Reshaping a two-helix minibinder against a pentapeptide repeat protein

The target is a pentapeptide repeat-containing protein from an uncultured Akkermansia species, and the sequence shown may be just one domain of it.

Target sequence: MWMNGEEGGVKANLWLNDLRGMDLSGMDLREVNLLQAFLNHANLRGANLSGVNLCDASLYGADLTGANLEGACLYRTDLTNANLSNANLRDANLTEADLTDAVTDGADFTNASLFGAIH

The site lies in the target's loops. It includes the hydrophobic and aromatic residues Trp15, Leu16, Phe38 and Tyr60, the acidic Asp18, Asp56, Asp78 and Asp98, the basic Arg20 and Arg76, and polar residues such as Gln36, Asn40 and Ser58. The binder has 64 residues and meets this surface with two helices.

Starting binder: SAEKEEEVFEIHSEARSLVMSLMEEVENSGLSEGEKEEAKALLKKVMSRVAREVKERAKEIRRQ

Here is the predicted structure of the unmutated complex.
Amino acid sequence: MWMNGEEGGVKANLWLNDLRGMDLSGMDLREVNLLQAFLNHANLRGANLSGVNLCDASLYGADLTGANLEGACLYRTDLTNANLSNANLRDANLTEADLTDAVTDGADFTNASLFGAIH
Amino acid sequence: SAEKEEEVFEIHSEARSLVMSLMEEVENSGLSEGEKEEAKALLKKVMSRVAREVKERAKEIRRQ
């Protein structure tokens, strides 16, 4: 996979990918397609996921501390046991997301859509 | 158990590999561009169902 942030290079398509346990901390993932990806236990601390498509993905047990998820699609996303401490979730779509046992201390849910979310 | 959960993800990995191989065969076929898009859409639909079932099964295993 080839990514070039300076030129707007080839956008990564990680649809359906198994990324469990990967260290993606601090990465700029804004143009990556993560629809239905498996990110269980991934390290996403401080990652930039603004506007990203994570619909139907799994982030079970993932570490999203301080991540930027502003405007991300998290529709039906499995966030059980995820660490969302201090995450920016402004304007995120969390409709029907499962937040059971997620840590949300300091997370910003301003204008997030939470209809049908489990918490 | 972790062993059962890993078996589910091995099935996902095998299914994804097969679907991606089949999409390549469709792309390299003699089908029209419209027929190629229809065939790939069906393959994507199959894989999306597999991924959904893997996710649900993994959740079930975690609750036991």
């Amino acid at each position: 996979m080839w990514m070039n942030g300076e030129e707007g290079g080839v956008k990564a398509n990680l649809w359906l990918n198994d990324l469990r346990g990967m260290d993606l901390s601090g990465m700029d993932l804004r143009e990556v397609n993560l629809l239905q990806a498996f990110l269980n236990h991934a390290n996403l601390r401080g990652a930039n996921l603004s506007g990203v498509n994570l619909c139907d993905a799994s982030l079970y047990g993932a570490d999203l501390t301080g991540a930027n998820l502003e405007g991300a699609c998290l529709y039906r996303t499995d966030l059980t046991n995820a660490n969302l401490s201090n995450a920016n979730l402004r304007d995120a779509n969390l409709t029907e997301a499962d937040l059971t046992d997620a840590v949300t201390d300091g997370a910003d849910f301003t204008n997030a859509s939470l209809f049908g979310a489990i918490h | 158990s972790a062993e059962k959960e890993e078996e589910v993800f091995e099935i996902h990995s095998e299914a994804r590999s097969l679907v991606m191989s089949l999409m390549e065969e469709v792309e390299n076929s003699g089908l029209s561009e419209g027929e190629k898009e229809e065939a790939k859409a069906l393959l994507k639909k199959v894989m999306s169902r597999v991924a959904r079932e893997v996710k649900e099964r993994a959740k079930e295993i975690r609750r036991q």

All structures and outcomes here are computed predictions, and none comes from an experiment. Each candidate makes one swap in the binder and is compared with the current lead, the best design up to that point.

Q: Arg62, in the binder's second helix, packs against target Tyr60 and forms a salt bridge with Asp78. What does Arg62Tyr do?

A: Predicted affinity increases, and this candidate becomes the current lead. The tyrosine keeps the Tyr60 contact and both packs against and hydrogen-bonds to target Asn40. Binder Lys59 takes up a salt bridge with Asp78, while binder Glu5 pairs with target Arg20 and binder Arg16 bonds to the backbone of target Trp15. A ring with a polar tip probably suits a patch that is itself part aromatic and part polar.

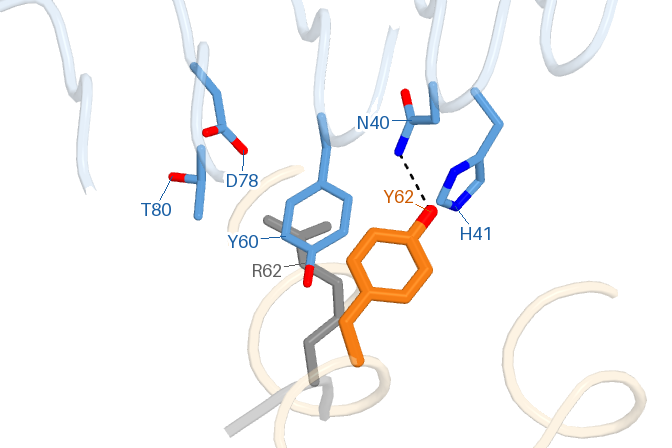
Arg62Tyr near target Asn40, Tyr60 and Asp78, with the old side chain in gray, the new one in orange and target residues in blue. Here and below, any dashes link polar atoms that lie close in one sampled model; some don't hold up in repeat predictions, and the text doesn't count them.

Q: Binder Lys55, also in the second helix, hydrogen-bonds to the backbone of target Asp56 and Arg76 and lies against Ser58. How does Lys55Leu fare?

A: The predicted loss is large. Leucine touches target Phe38, Ser58 and Asp78, but its side chain cannot donate hydrogen bonds. Hydrophobic packing seems a poor substitute for an amine that reaches backbone oxygens.

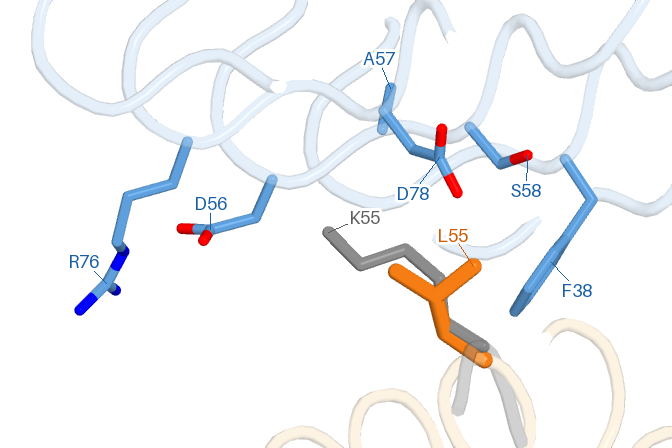
Lys55Leu with target Phe38, Asp56, Ser58, Arg76 and Asp78.

Q: Ala58, in the binder's second helix, has no consistent contact with the target. What follows from Ala58Leu?

A: The candidate is inferior by the score. Leucine reaches target Phe38, and binder Phe9 gains a contact with Asp18, but binder Lys59 loses its salt bridge to Asp78. The added bulk may disturb how the helix sits.

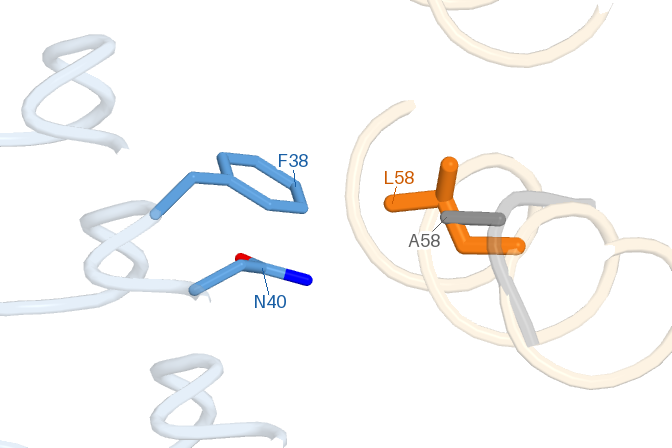
Ala58Leu with target Phe38 and Asn40.

Q: What about Lys55Arg, which replaces the binder lysine that bonds to the backbone of target Asp56 and Arg76?

A: Predicted affinity decreases, though less than with leucine. Arginine keeps those bonds, adds one to the backbone of target Ala57, and packs against Ser58 and Asp78. However, binder Lys59 again loses its bridge to Asp78. The position apparently needs a donor, and the slimmer lysine may fit better among its neighbours.

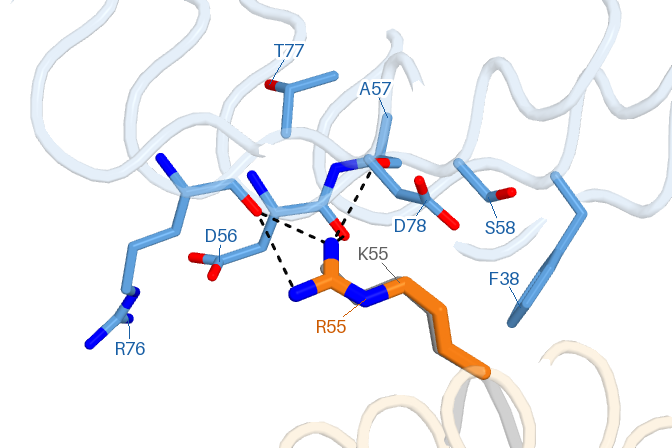
Lys55Arg with target Asp56, Ala57, Ser58, Arg76 and Asp78.

Q: Ser13, in the binder's first helix, makes no lasting contact with the target. What does the model make of Ser13Asn?

A: It gives a predicted gain, and the swap is carried forward. Asparagine hydrogen-bonds to target Asp18, probably because its amide extends farther than serine's hydroxyl. Binder Ala51 also settles against target Phe38, while binder Arg16 gives up its bond to the Trp15 backbone.

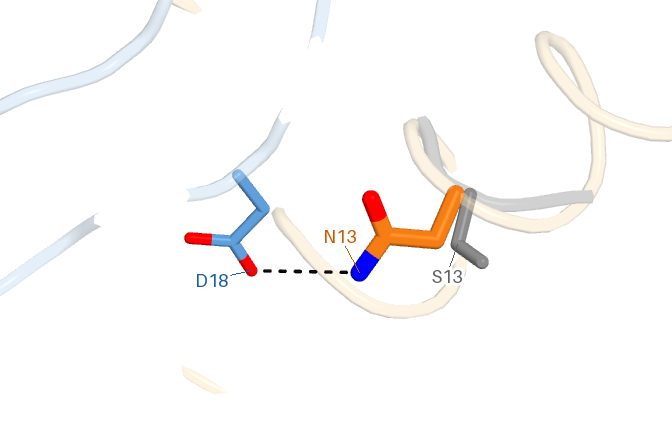
Ser13Asn with target Asp18.

Q: In this new lead, binder Ala58 just grazes target Asn40. How does Ala58Leu do here?

A: The design is much less likely to bind, by the model. Leucine again meets target Phe38 and binder Phe9 meets Asp18, but the bridge from binder Lys59 to Asp78 disappears, as does the packing of binder Tyr62 against Asn40. In both backgrounds, the larger side chain appears to gain contact at its neighbours' expense.

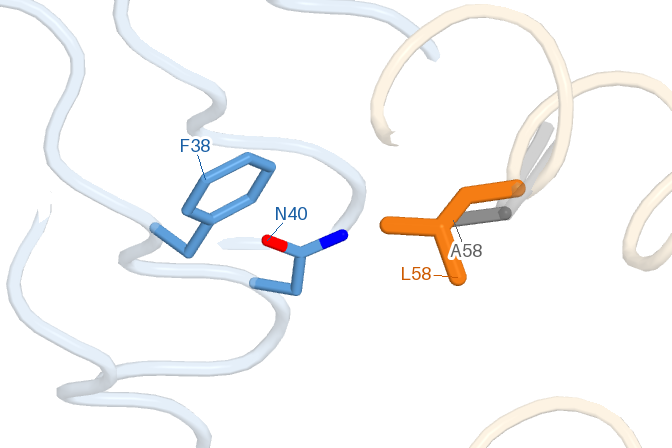
Ala58Leu with target Phe38 and Asn40.

Q: Lys59, in the binder's second helix, lies against target Asp78 and forms salt bridges with it and Asp98. What is the effect of Lys59Phe?

A: Predicted affinity falls sharply. Phenylalanine only brushes target Asp78 and Thr80, and binder Tyr62 stops packing against Asn40. The likely cause is that a neutral ring cannot pair with this acidic patch.

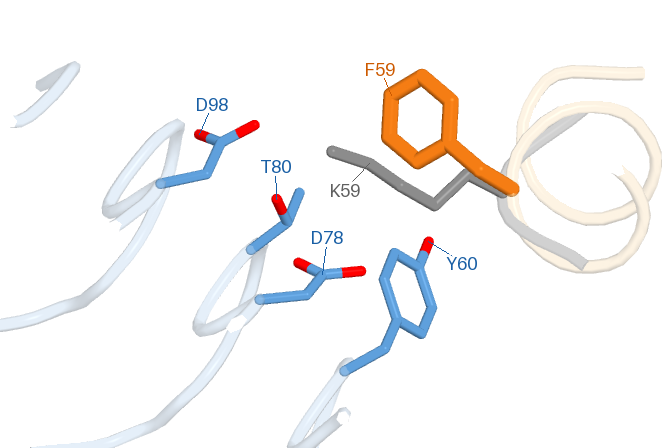
Lys59Phe with target Tyr60, Asp78, Thr80 and Asp98.

Q: Binder Ala51, in the second helix, rests against target Phe38. How does Ala51Ser compare?

A: The score is essentially unchanged, and the lead keeps alanine. Serine makes only glancing contact with target Leu16, Gln36 and Phe38. Either small side chain seems to fit, with no evident benefit from the hydroxyl.

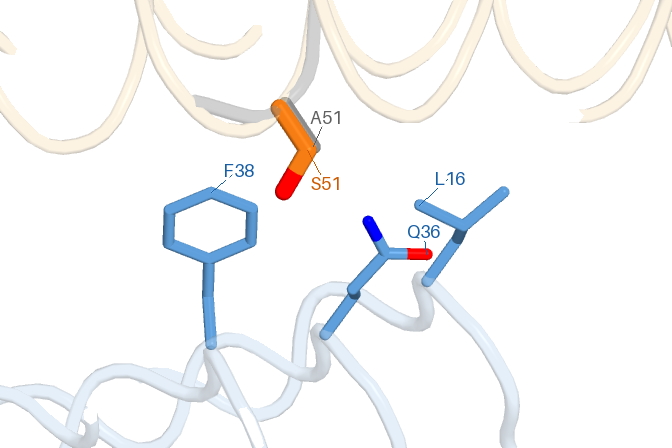
Ala51Ser with target Leu16, Gln36 and Phe38.

Q: What happens with Lys59Tyr, at the binder lysine that pairs with target Asp78 and Asp98?

A: The result is a predicted loss. Tyrosine skims target Tyr60, Asp78 and Thr80 and forms no salt bridge. Its hydroxyl may make it less out of place than phenylalanine, but it supplies no positive charge.

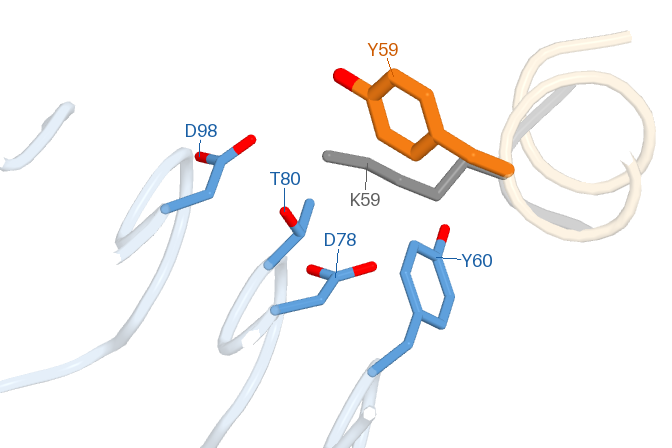
Lys59Tyr with target Tyr60, Asp78, Thr80 and Asp98.

Q: Glu5, early in the binder's first helix, forms a salt bridge with target Arg20. What comes of Glu5Trp?

A: The candidate is far inferior by the score. The model cannot place it reliably on the target, so no new contacts can be read. Losing the charge pair and adding a bulky ring could both contribute.

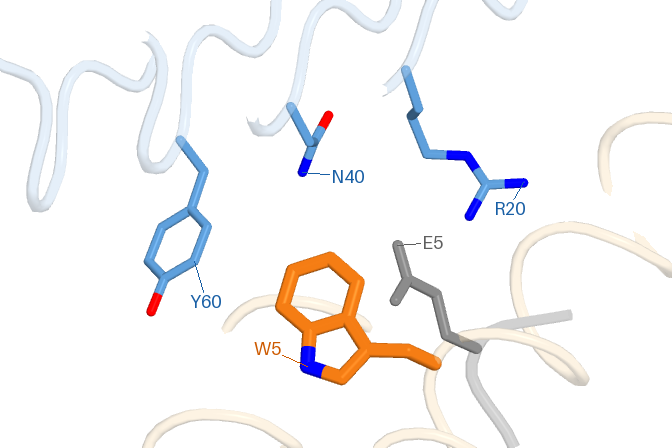
Glu5Trp with target Arg20, Asn40 and Tyr60.

Q: Phe9, a turn along the same binder helix, packs against target Arg20 and Phe38. How does Phe9Val fare?

A: Predicted affinity drops steeply, and the binding arrangement becomes uncertain. Valine is probably too short to span both target residues, and its branched shape is also less comfortable in a helix.

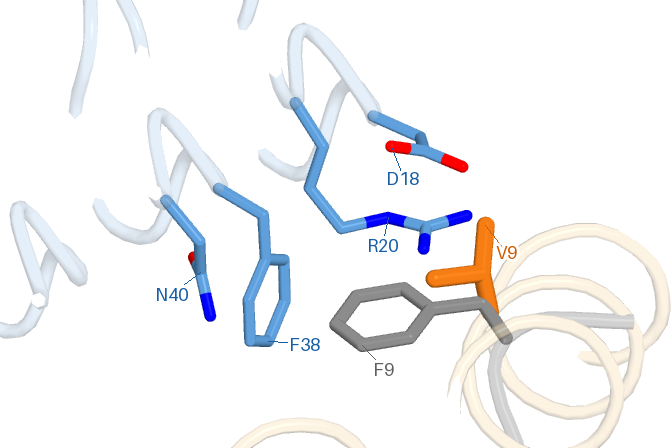
Phe9Val laid onto the earlier design's pose, with target Asp18, Arg20, Phe38 and Asn40.

Q: Lys44, in the binder's second helix, lies against target Trp15. What does Lys44Gly do?

A: It brings a large predicted loss, with no dependable model of the complex. Glycine leaves no side-chain carbon to meet the tryptophan, and its flexibility tends to weaken helices. Either could be responsible.

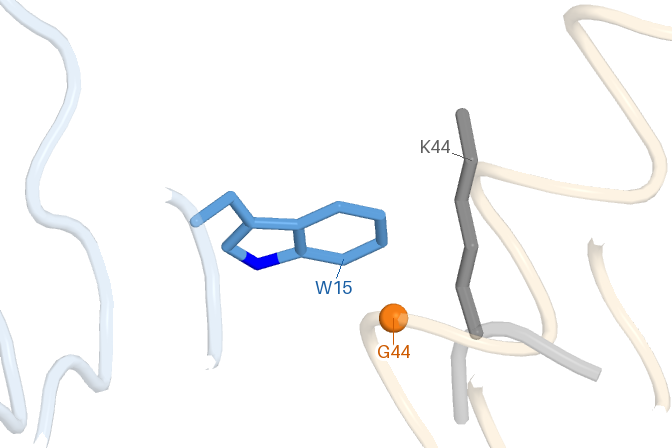
Lys44Gly with target Trp15.

Q: His12, in the binder's first helix, hydrogen-bonds to the backbone of target Leu16 and packs against Leu16 and Phe38. What is the outcome of His12Tyr?

A: The candidate is superior by the score and becomes the current lead. Tyrosine keeps the backbone bond and the Phe38 contact, and binder Ser48 gains a backbone hydrogen bond with target Gln36. Meanwhile the packing against Leu16 fades, along with the contacts of binder Met23 with Trp15 and Lys59 with Asp78 as a salt bridge, and the packing of binder Tyr62 against Asn40. The larger ring may sit better beside Phe38, but the contacts alone do not explain the gain.

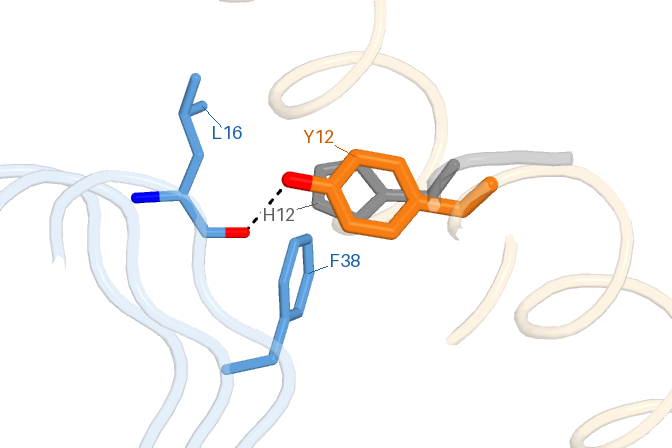
His12Tyr with target Leu16 and Phe38.

Q: Binder Tyr12 now bonds to the target's Leu16 backbone and rests on Phe38. What follows from Tyr12Glu?

A: This design is far less likely to bind, by the model, which finds no convincing placement for it. Glutamate lacks the ring and the hydrogen-bond donor that histidine and tyrosine share, and its charge may be repelled by nearby target Asp18.

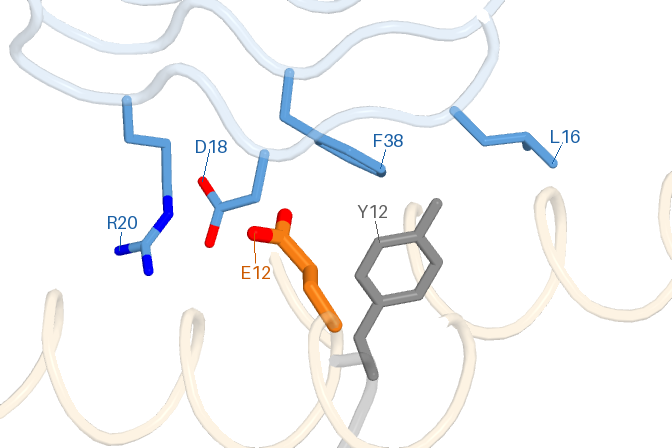
Tyr12Glu laid onto the earlier design's pose, with target Leu16, Asp18, Arg20 and Phe38.

Q: Binder Asn13 touches and hydrogen-bonds to target Asp18. What happens when Asn13Ser restores the starting residue?

A: Predicted affinity decreases, so asparagine stays. Serine loses hold of Asp18, although binder Tyr12 and Arg16 gain contacts with target Leu16 and binder Met23 returns to Trp15. Asparagine is thus preferred with either histidine or tyrosine next door, which suggests that its bond to Asp18 matters.

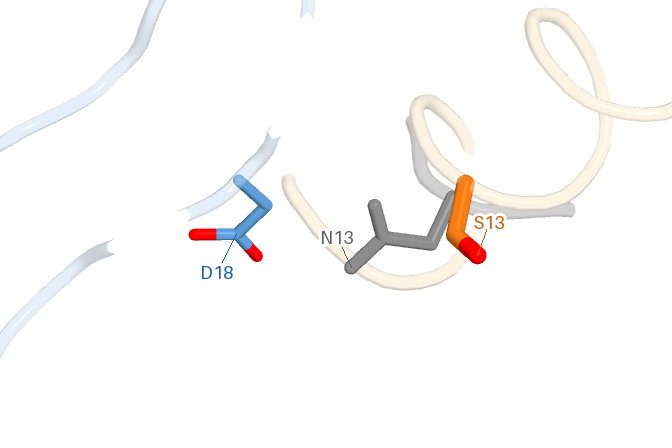
Asn13Ser with target Asp18.

Q: How does Lys44Ala compare, at the binder lysine that packs against target Trp15?

A: Predicted affinity holds about level, and the lead keeps lysine. Alanine still touches Trp15, and binder Met23 regains contact with it too. Lysine's charge and length therefore seem dispensable, and glycine's cost more likely reflects a weakened helix or the absence of even a methyl group.

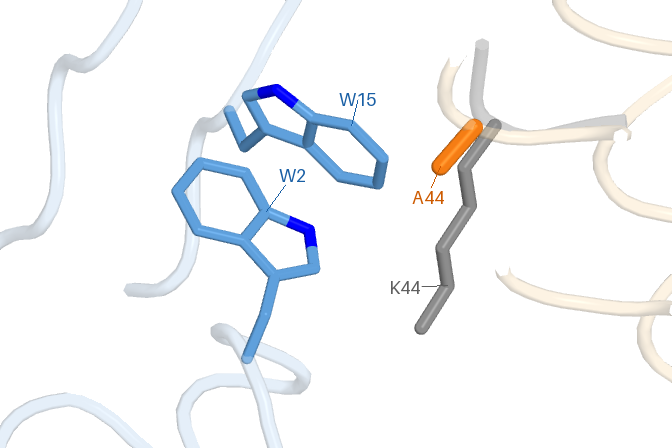
Lys44Ala with target Trp2 and Trp15.

Q: In the current lead, binder Lys59 packs against target Asp78 and keeps its salt bridge to Asp98. What does Lys59Phe do in this setting?

A: It gives a predicted loss, milder than before. The ring makes only faint contact with target Asp78, Thr80 and Asp98. The penalty may be smaller because this lead has no Asp78 bridge to lose, but lysine remains preferred.

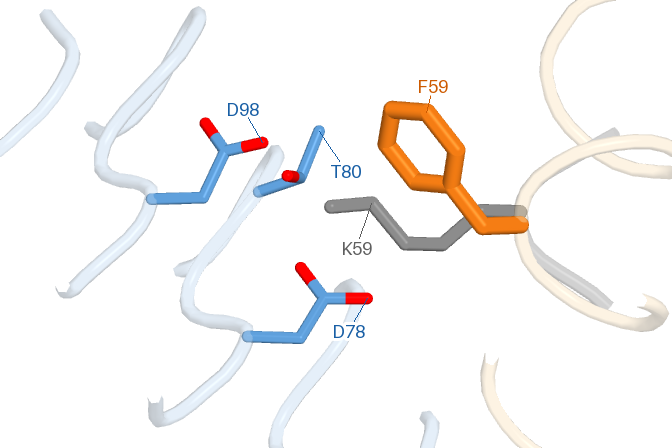
Lys59Phe with target Asp78, Thr80 and Asp98.

The best design overall carries His12Tyr/Ser13Asn/Arg62Tyr. It is far superior to the start by the score, and its interface is modelled with confidence.

Final binder: SAEKEEEVFEIYNEARSLVMSLMEEVENSGLSEGEKEEAKALLKKVMSRVAREVKERAKEIYRQ

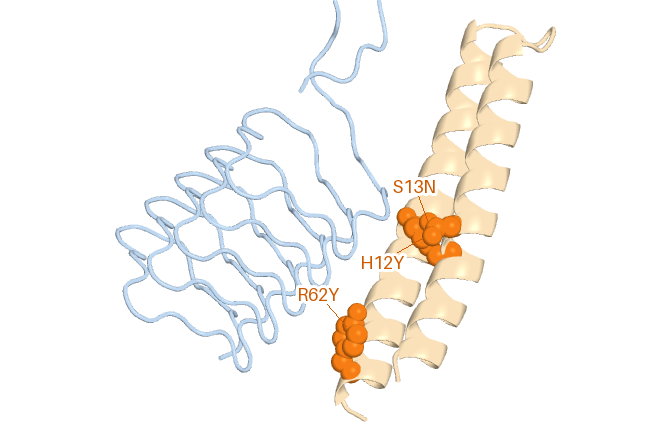
The whole final complex, with the target in pale blue, the binder in pale orange and the side chains that differ from the start as orange spheres.

On the binder's first helix, the predictions favor an acid at position 5 facing target Arg20, a large ring at 9 against Arg20 and Phe38, tyrosine at 12 to meet Phe38 and the Leu16 backbone, and asparagine at 13 to reach Asp18. On the second helix, they favor lysine at 55 for the backbone of target Asp56 and Arg76, lysine at 59 for Asp78 and Asp98, and tyrosine at 62 for Asn40 and Tyr60. Binder position 44 accepts lysine or alanine, 51 accepts alanine or serine, and 58 does better with the small alanine. Binder Glu6, Arg16, Met47, Ser48 and Val54 also contact the target, but their preferences are untested.

In the binder, the predictions argue against tryptophan at 5, valine at 9, glutamate at 12, glycine at 44, leucine or arginine at 55, leucine at 58 and aromatic rings at 59. Overall, they favor rings facing the target's aromatic residues and well-placed charges and donors facing its polar groups, with no added bulk that unsettles those pairings.